A helical minibinder against a DUF3168 domain-containing protein

Our target is a DUF3168 domain-containing protein: MQTDIFLQKALVDEVKDVLKGYTTLNNGEPVKFNVYPQNLPAKKGKNDEDQFPYVLVCLDEEVIQEEEGDNICSIYFLVGLNDKNENRQGHFDVANVLNLISERFLKKRLIADRFRIQLPVSKKFQEDDTWPKFFGGMTTLWAVNKPMIKETEYD

Our starting binder has 68 residues: MAEIRREMRNATTPEEFKALLEKVRRIYKELKEEGDPDNEDDLGQLTFFKILIELRIEQAEEEVAKNQ

Predicted complex (target, then binder):
């Protein structure tokens, strides 16, 4: 459990860095993503529009290996956008955000020098029409790195 | 809602997740057809559940394929 929380925190930081300075595809506008672990902050009536756009970095099912293999942590990401363009094409940015995140993870491979991303990376879009809000998700798998030399040293 | 979260925690096979997805789709449709604005929070939550369950289906199917 402590390892999963540490991974979650590291991934929140990584996503914030990936999306720093993001400019939307559908509207060409700069936006600042809110990145939250697990849940949206309190939505108690004030104004939930301030939460958009966001990425949630969520702990999923825990997989505890009883064998000699690495422990596997499943982490999923939920993207929410508010795009009032009447063309109804906000999913372009949902897809782009998920792709930017997955590309960062697959290029970097190790997060916090400990957590190695595994394949597959799976992405899904919402099935419903919820305009002007657009949603999508991605699941990832992470192994705890065994005691070994960092890959960058071996090239 | 609590029941759906419990079922997601307990499901393990693609078939179990697919059955849960259909249940959530049915509940979503019923609430949407009621047209009550008070259902908007529940509809939003069910939208997230559908996305998450679909991701879990894909993960569960990949796990089955690895064990062939």
């Amino acid at each position: 459990m402590q390892t999963d929380i540490f991974l979650q925190k590291a991934l929140v930081d990584e996503v914030k860095d990936v999306l720093k300075g993001y400019t939307t595809l559908n509207n060409g506008e700069p936006v600042k993503f809110n990145v939250y672990p697990q849940n949206l902050p309190a939505k108690k009536g004030k104004n939930d529009e301030d939460q958009f756009p966001y990425v949630l970095v969520c702990l999923d099912e825990e997989v505890i290996q009883e064998e000699e293999g690495d422990n596997i942590c499943s982490i999923y990401f939920l993207v929410g956008l508010n795009d009032k363009n009447e063309n109804r094409q906000g999913h372009f940015d949902v897809a782009n955000v998920l792709n930017l995140i997955s590309e960062r993870f697959l290029k970097k491979r190790l997060i916090a020098d400990r957590f190695r991303i595994q394949l597959p990376v799976s992405k899904k879009f919402q099935e419903d029409d919820t305009w002007p809000k657009f949603f999508g998700g991605m699941t990832t798998l992470w192994a705890v790195n065994k005691p070994m030399i960092k890959e960058t040293e071996y090239d | 809602m609590a029941e759906i979260r419990r079922e997601m925690r307990n499901a393990t096979t693609p078939e179990e997740f697919k059955a849960l997805l259909e249940k959530v789709r049915r509940i979503y449709k019923e609430l949407k057809e009621e047209g009550d604005p008070d259902n908007e929070d529940d509809l939003g939550q069910l939208t997230f559940f559908k996305i998450l369950i679909e991701l879990r289906i894909e993960q569960a199917e990949e796990e089955v394929a690895k064990n062939q």

Every structure and every verdict on binding here comes from computation rather than measurement.

The site is a face of the target's beta strands, bordered by charged loops. The binder lays its third helix across it, with Phe48, Ile51, Leu52 and Leu55 covering a patch that includes the target's Tyr54, Tyr76, Leu78, Phe135 and Met138. We compare each mutant with the parent sequence, meaning the best design so far.

Given arginine 56 to serine in the binder's third helix, the model expects diminished binding. Arg56 forms a salt bridge with the target's Asp60, which a short, neutral serine cannot replace. That loss is a likely cause, though the mutant cannot be placed reliably on the target.

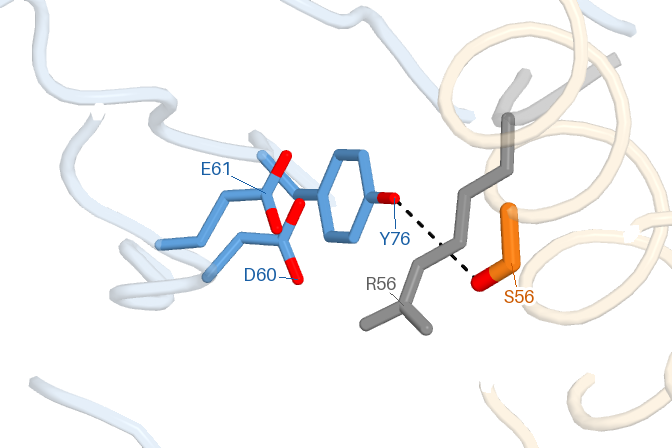
Arginine 56 to serine near the target's Asp60, Glu61 and Tyr76, with the old side chain gray, the new one orange and target residues blue. In every panel, a dashed line is a polar contact in that particular model; a bond that most other predictions lack is treated as absent in the text.

If isoleucine 51 is changed to serine, binding is predicted to be far poorer. Ile51 sits mid-helix against the target's Gln126, Phe135 and Gly136. We have no trustworthy structure for the mutant, but a small hydroxyl side chain probably leaves a gap where hydrophobic packing is needed.

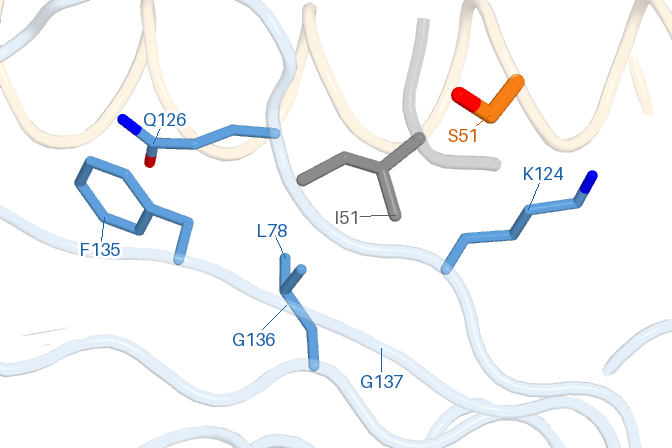
Isoleucine 51 to serine, with the target's Gln126, Phe135 and Gly136.

If the binder is given threonine 47 to glutamate, it is predicted to bind worse. Thr47 rests on the target's Phe135. Where the glutamate goes is uncertain, but its charge would be a poor match for an aromatic face.

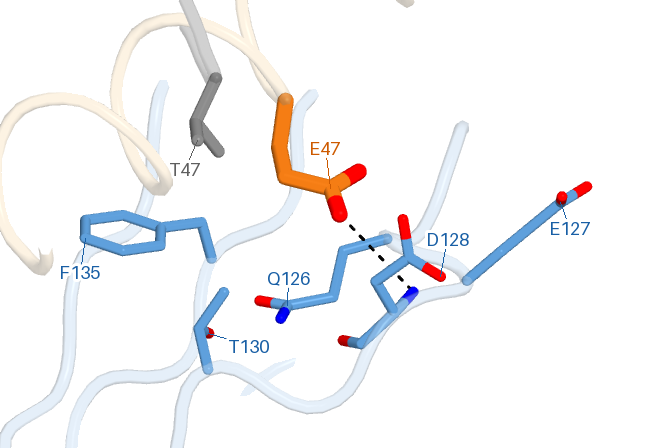
Threonine 47 to glutamate, with the target's Asp128, Thr130 and Phe135.

Given threonine 47 to asparagine, the model expects greatly diminished binding. Again it settles on no clear arrangement. Asparagine is neutral, so charge cannot be the whole story. Both replacements lack threonine's branched shape and methyl group, which may be what suits the target's Phe135.

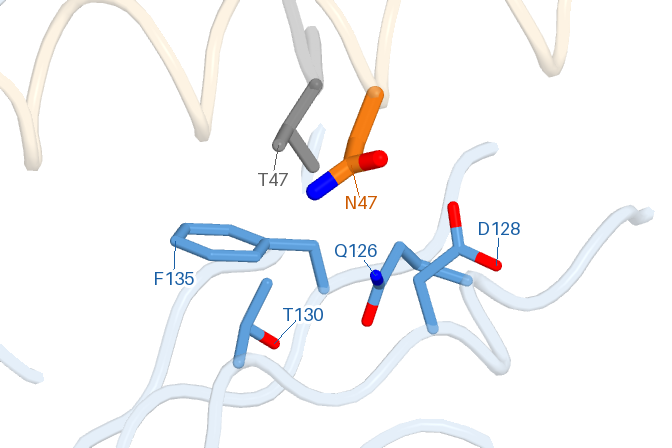
Threonine 47 to asparagine, with the target's Gln126, Thr130 and Phe135.

If lysine 50 is changed to methionine, binding is expected to be poorer. Lys50 lies along the target's Glu127 and pairs with the charges of Glu127 and Asp128. The new contacts are unresolved, but methionine offers similar length without charge, suggesting that this acidic loop needs a positive partner.

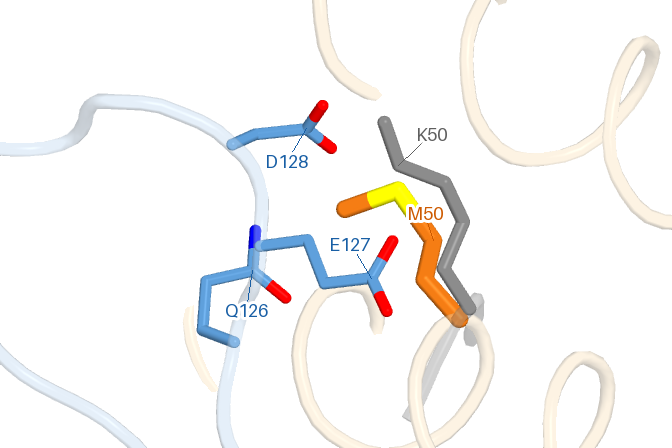
Lysine 50 to methionine, beside the target's Glu127 and Asp128.

If the binder is given both isoleucine 51 to tryptophan and glutamate 54 to lysine, it is predicted to bind worse. Glu54 touches the target's Lys124 and sits near the like charge of its Glu127. Lysine might ease that repulsion, while tryptophan might be too large for Ile51's place over the target's Gly136. With paired substitutions and no dependable structure, we cannot blame either alone.

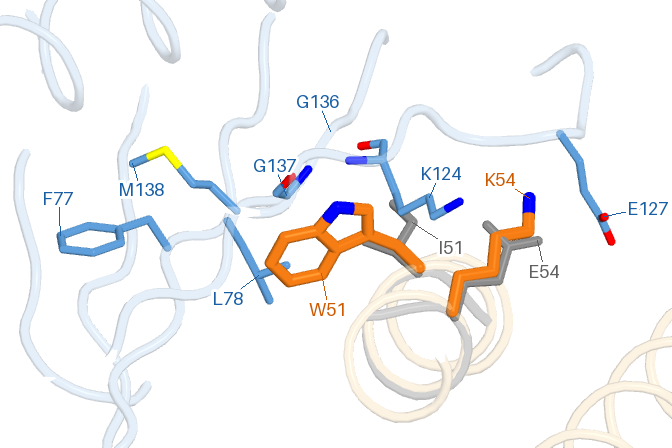
Isoleucine 51 to tryptophan and glutamate 54 to lysine, laid onto the parent's pose near the target's Lys124, Glu127 and Gly136.

Given tyrosine 28 to histidine, in the second helix, the model expects diminished binding. Tyr28 leans against the target's Asp128. The smaller ring may cover that loop less well, although this complex is too uncertain to show it.

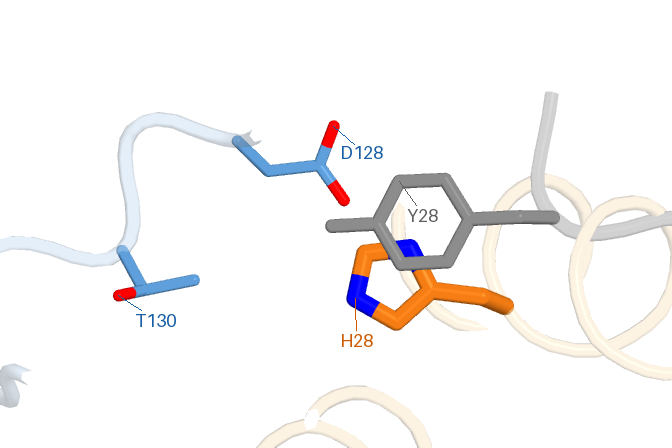
Tyrosine 28 to histidine, with the target's Asp128 and Thr130.

If glutamate 58 is changed to lysine, back on the third helix, binding is expected to be comparable. Glu58 hydrogen-bonds to the target's Ser122 and forms a salt bridge with its Lys124. Lysine merely rests against Ser122, but the binder's Glu54 takes over the bridge, perhaps compensating. The starting design remains our parent sequence.

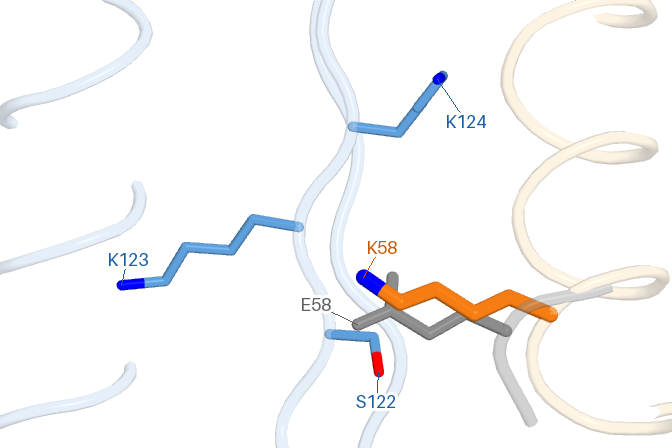
Glutamate 58 to lysine, with the target's Ser122 and Lys124.

If the binder is given glutamine 59 to arginine, it is predicted to bind better. Glutamine hydrogen-bonds to the target's Ser74, whereas arginine lies against its Leu141. The longer side chain may bury more of the strand surface. We carry Arg59 forward.

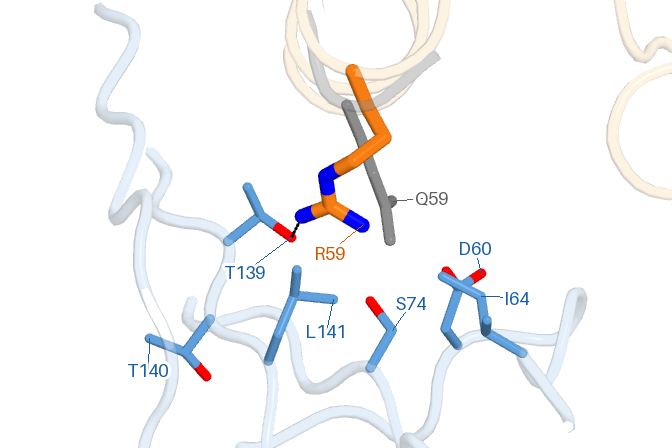
Glutamine 59 to arginine, with the target's Asp60, Ser74 and Leu141.

Given arginine 59 to serine in this new parent sequence, the model expects greatly diminished binding. No convincing complex emerges, but serine is presumably too short to reach the target's Leu141. Taken with glutamine, this suggests that reach matters here.

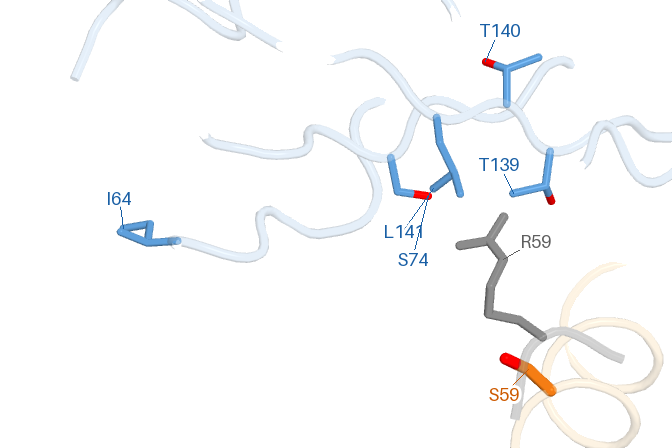
Arginine 59 to serine, with the target's Ile64, Ser74 and Leu141.

If glycine 44 is changed to isoleucine, binding is predicted to be far better. Gly44, early in the third helix, makes no lasting contact. Isoleucine reaches the target's Phe135, and the binder's Ile51 gains contact with the target's Phe125. Added hydrophobic burial is a plausible reason, and replacing glycine may also steady the helix. Ile44 joins the parent sequence.

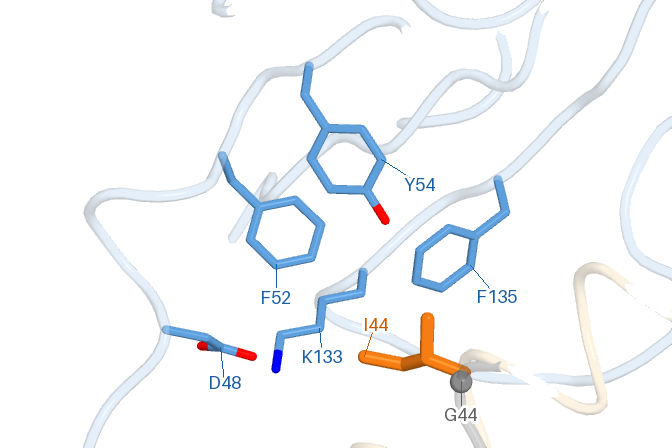
Glycine 44 to isoleucine, with the target's Phe52, Tyr54, Lys133 and Phe135.

If the binder is given glutamate 40 to glutamine, it is expected to bind much as before. A turn earlier on the helix, Glu40's salt bridge to the target's Lys133 dwindles to a glancing contact, while the binder's Ile44 now meets that lysine. The bridge may be worth little, or the packing may offset its loss. We keep Glu40.

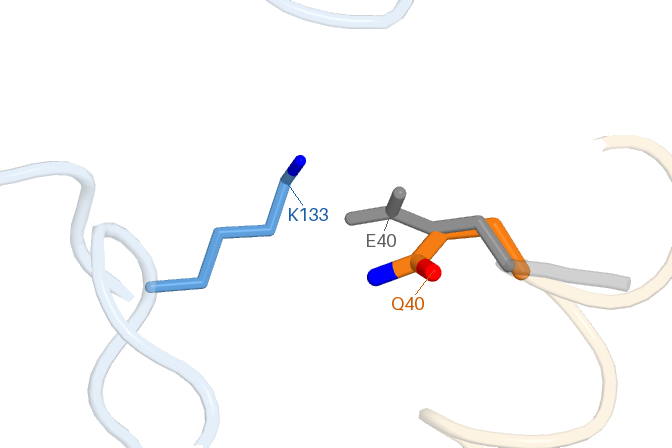
Glutamate 40 to glutamine, beside the target's Lys133.

Given leucine 55 to glutamine, the model expects diminished binding. Leu55 nestles against the target's Ser122, Lys123, Lys124, Met138 and Thr139. Glutamine still touches Lys124 and hydrogen-bonds to Thr139 and the backbone of Ser122 and Gly137, but the binder's Arg59 loses its own bond to Thr139. The new bonds apparently do not repay the cost of burying an amide in place of leucine.

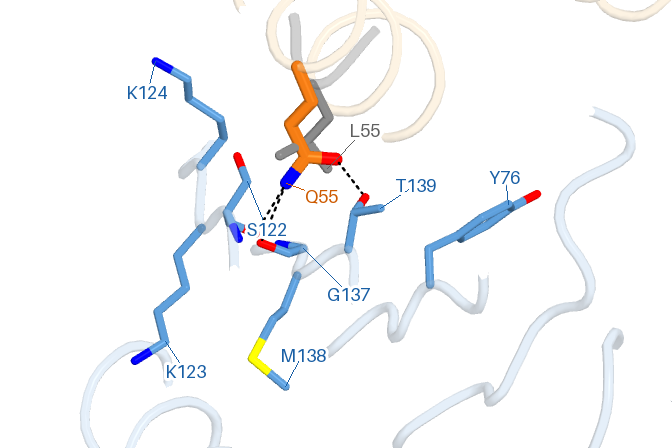
Leucine 55 to glutamine, with the target's Ser122, Gly137 and Thr139.

If glutamate 54 is changed to glycine, binding is expected to be comparable. Most of the contact with the target's Lys124 goes, but so does the repulsion from its Glu127, and these effects may cancel. The parent sequence stays as it is.

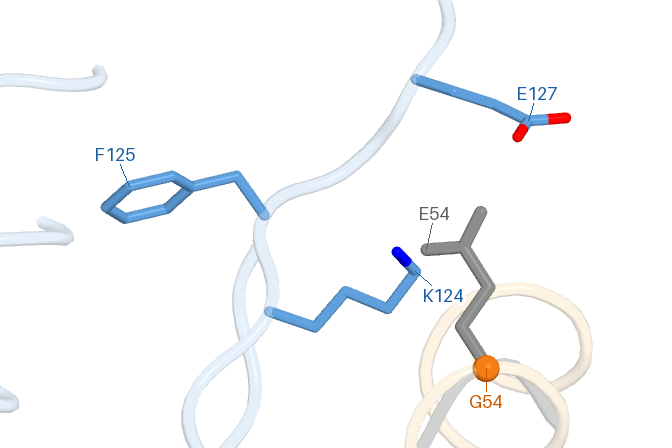
Glutamate 54 to glycine, with the target's Lys124 and Glu127.

If the binder is given glutamate 54 to arginine and glutamate 62 to arginine, it is predicted to bind better. Arg54 keeps the contact with the target's Lys124, removes the like charge near Glu127 and hydrogen-bonds to the backbone of Phe125. Toward the helix's end, Arg62 settles against the target's Pro120, which glutamate only grazes. Either substitution could be responsible, and we carry both forward.

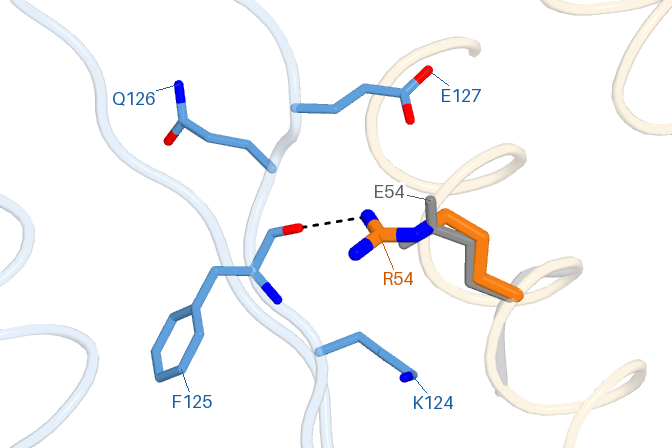
Glutamate 54 to arginine, with the target's Lys124, Phe125 and Glu127.

Given leucine 55 to phenylalanine and arginine 56 to lysine, the model expects essentially unaltered binding. Phenylalanine keeps leucine's contacts and adds the target's Tyr76 and Gly137. Lysine retains the salt bridge to the target's Asp60 but gives up the target's Glu62. Elsewhere, the binder's Glu58 gains a bridge to the target's Lys124, while the binder's Ile51 loses touch with that lysine and the binder's Arg9 with the target's Glu61. Gains and losses seem to balance, and we keep neither substitution.

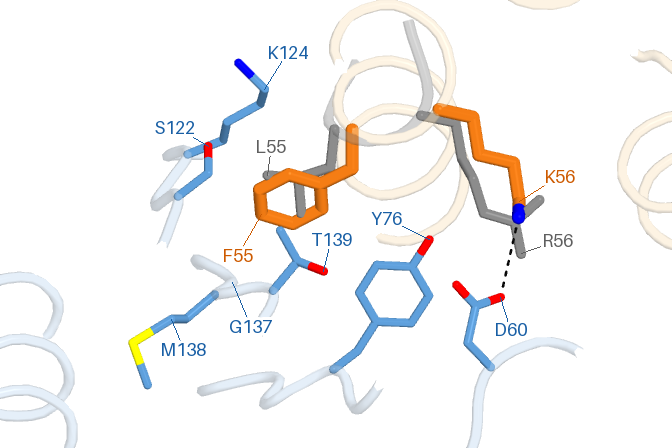
Leucine 55 to phenylalanine and arginine 56 to lysine, with the target's Asp60, Tyr76 and Gly137.

The best design overall carries Ile44, Arg54, Arg59 and Arg62, and is predicted to bind far better than the start, with a confidently modelled interface.

Here is its sequence: MAEIRREMRNATTPEEFKALLEKVRRIYKELKEEGDPDNEDDLIQLTFFKILIRLRIERAEREVAKNQ

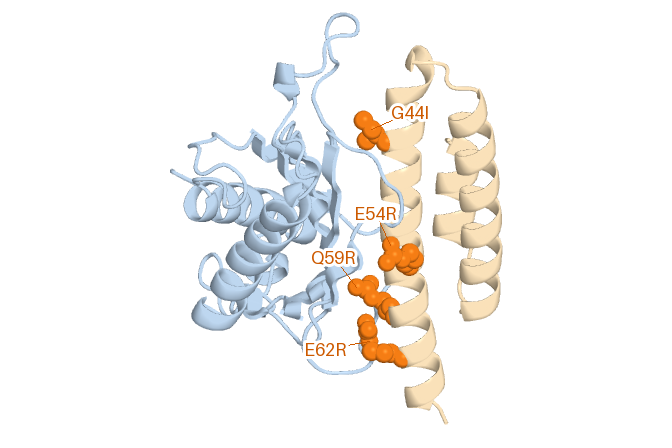
The whole final complex, with the target pale blue, the binder pale orange and side chains that differ from the start as orange spheres.

So what does this target want? The predictions favor a helix with a hydrophobic stripe: Ile44, Thr47, Phe48 and Ile51 around the target's Phe135, continuing through the binder's Leu52 and Leu55. They favor positive side chains facing the acidic loops, with Lys50 at the target's Glu127 and Asp128, and Arg56 and Arg59 both reaching the target's Asp60 and Glu62 in the final complex. Tyrosine suits binder position 28, and arginines at 54 and 62 are favored as a pair, while the glutamates at 40 and 58 appear replaceable.

The predictions argue against serine at 51, 56 or 59, glutamate or asparagine at 47, and losing the charge at 50. At 55 they favor a nonpolar side chain over glutamine, even though glutamine finds hydrogen bonds there.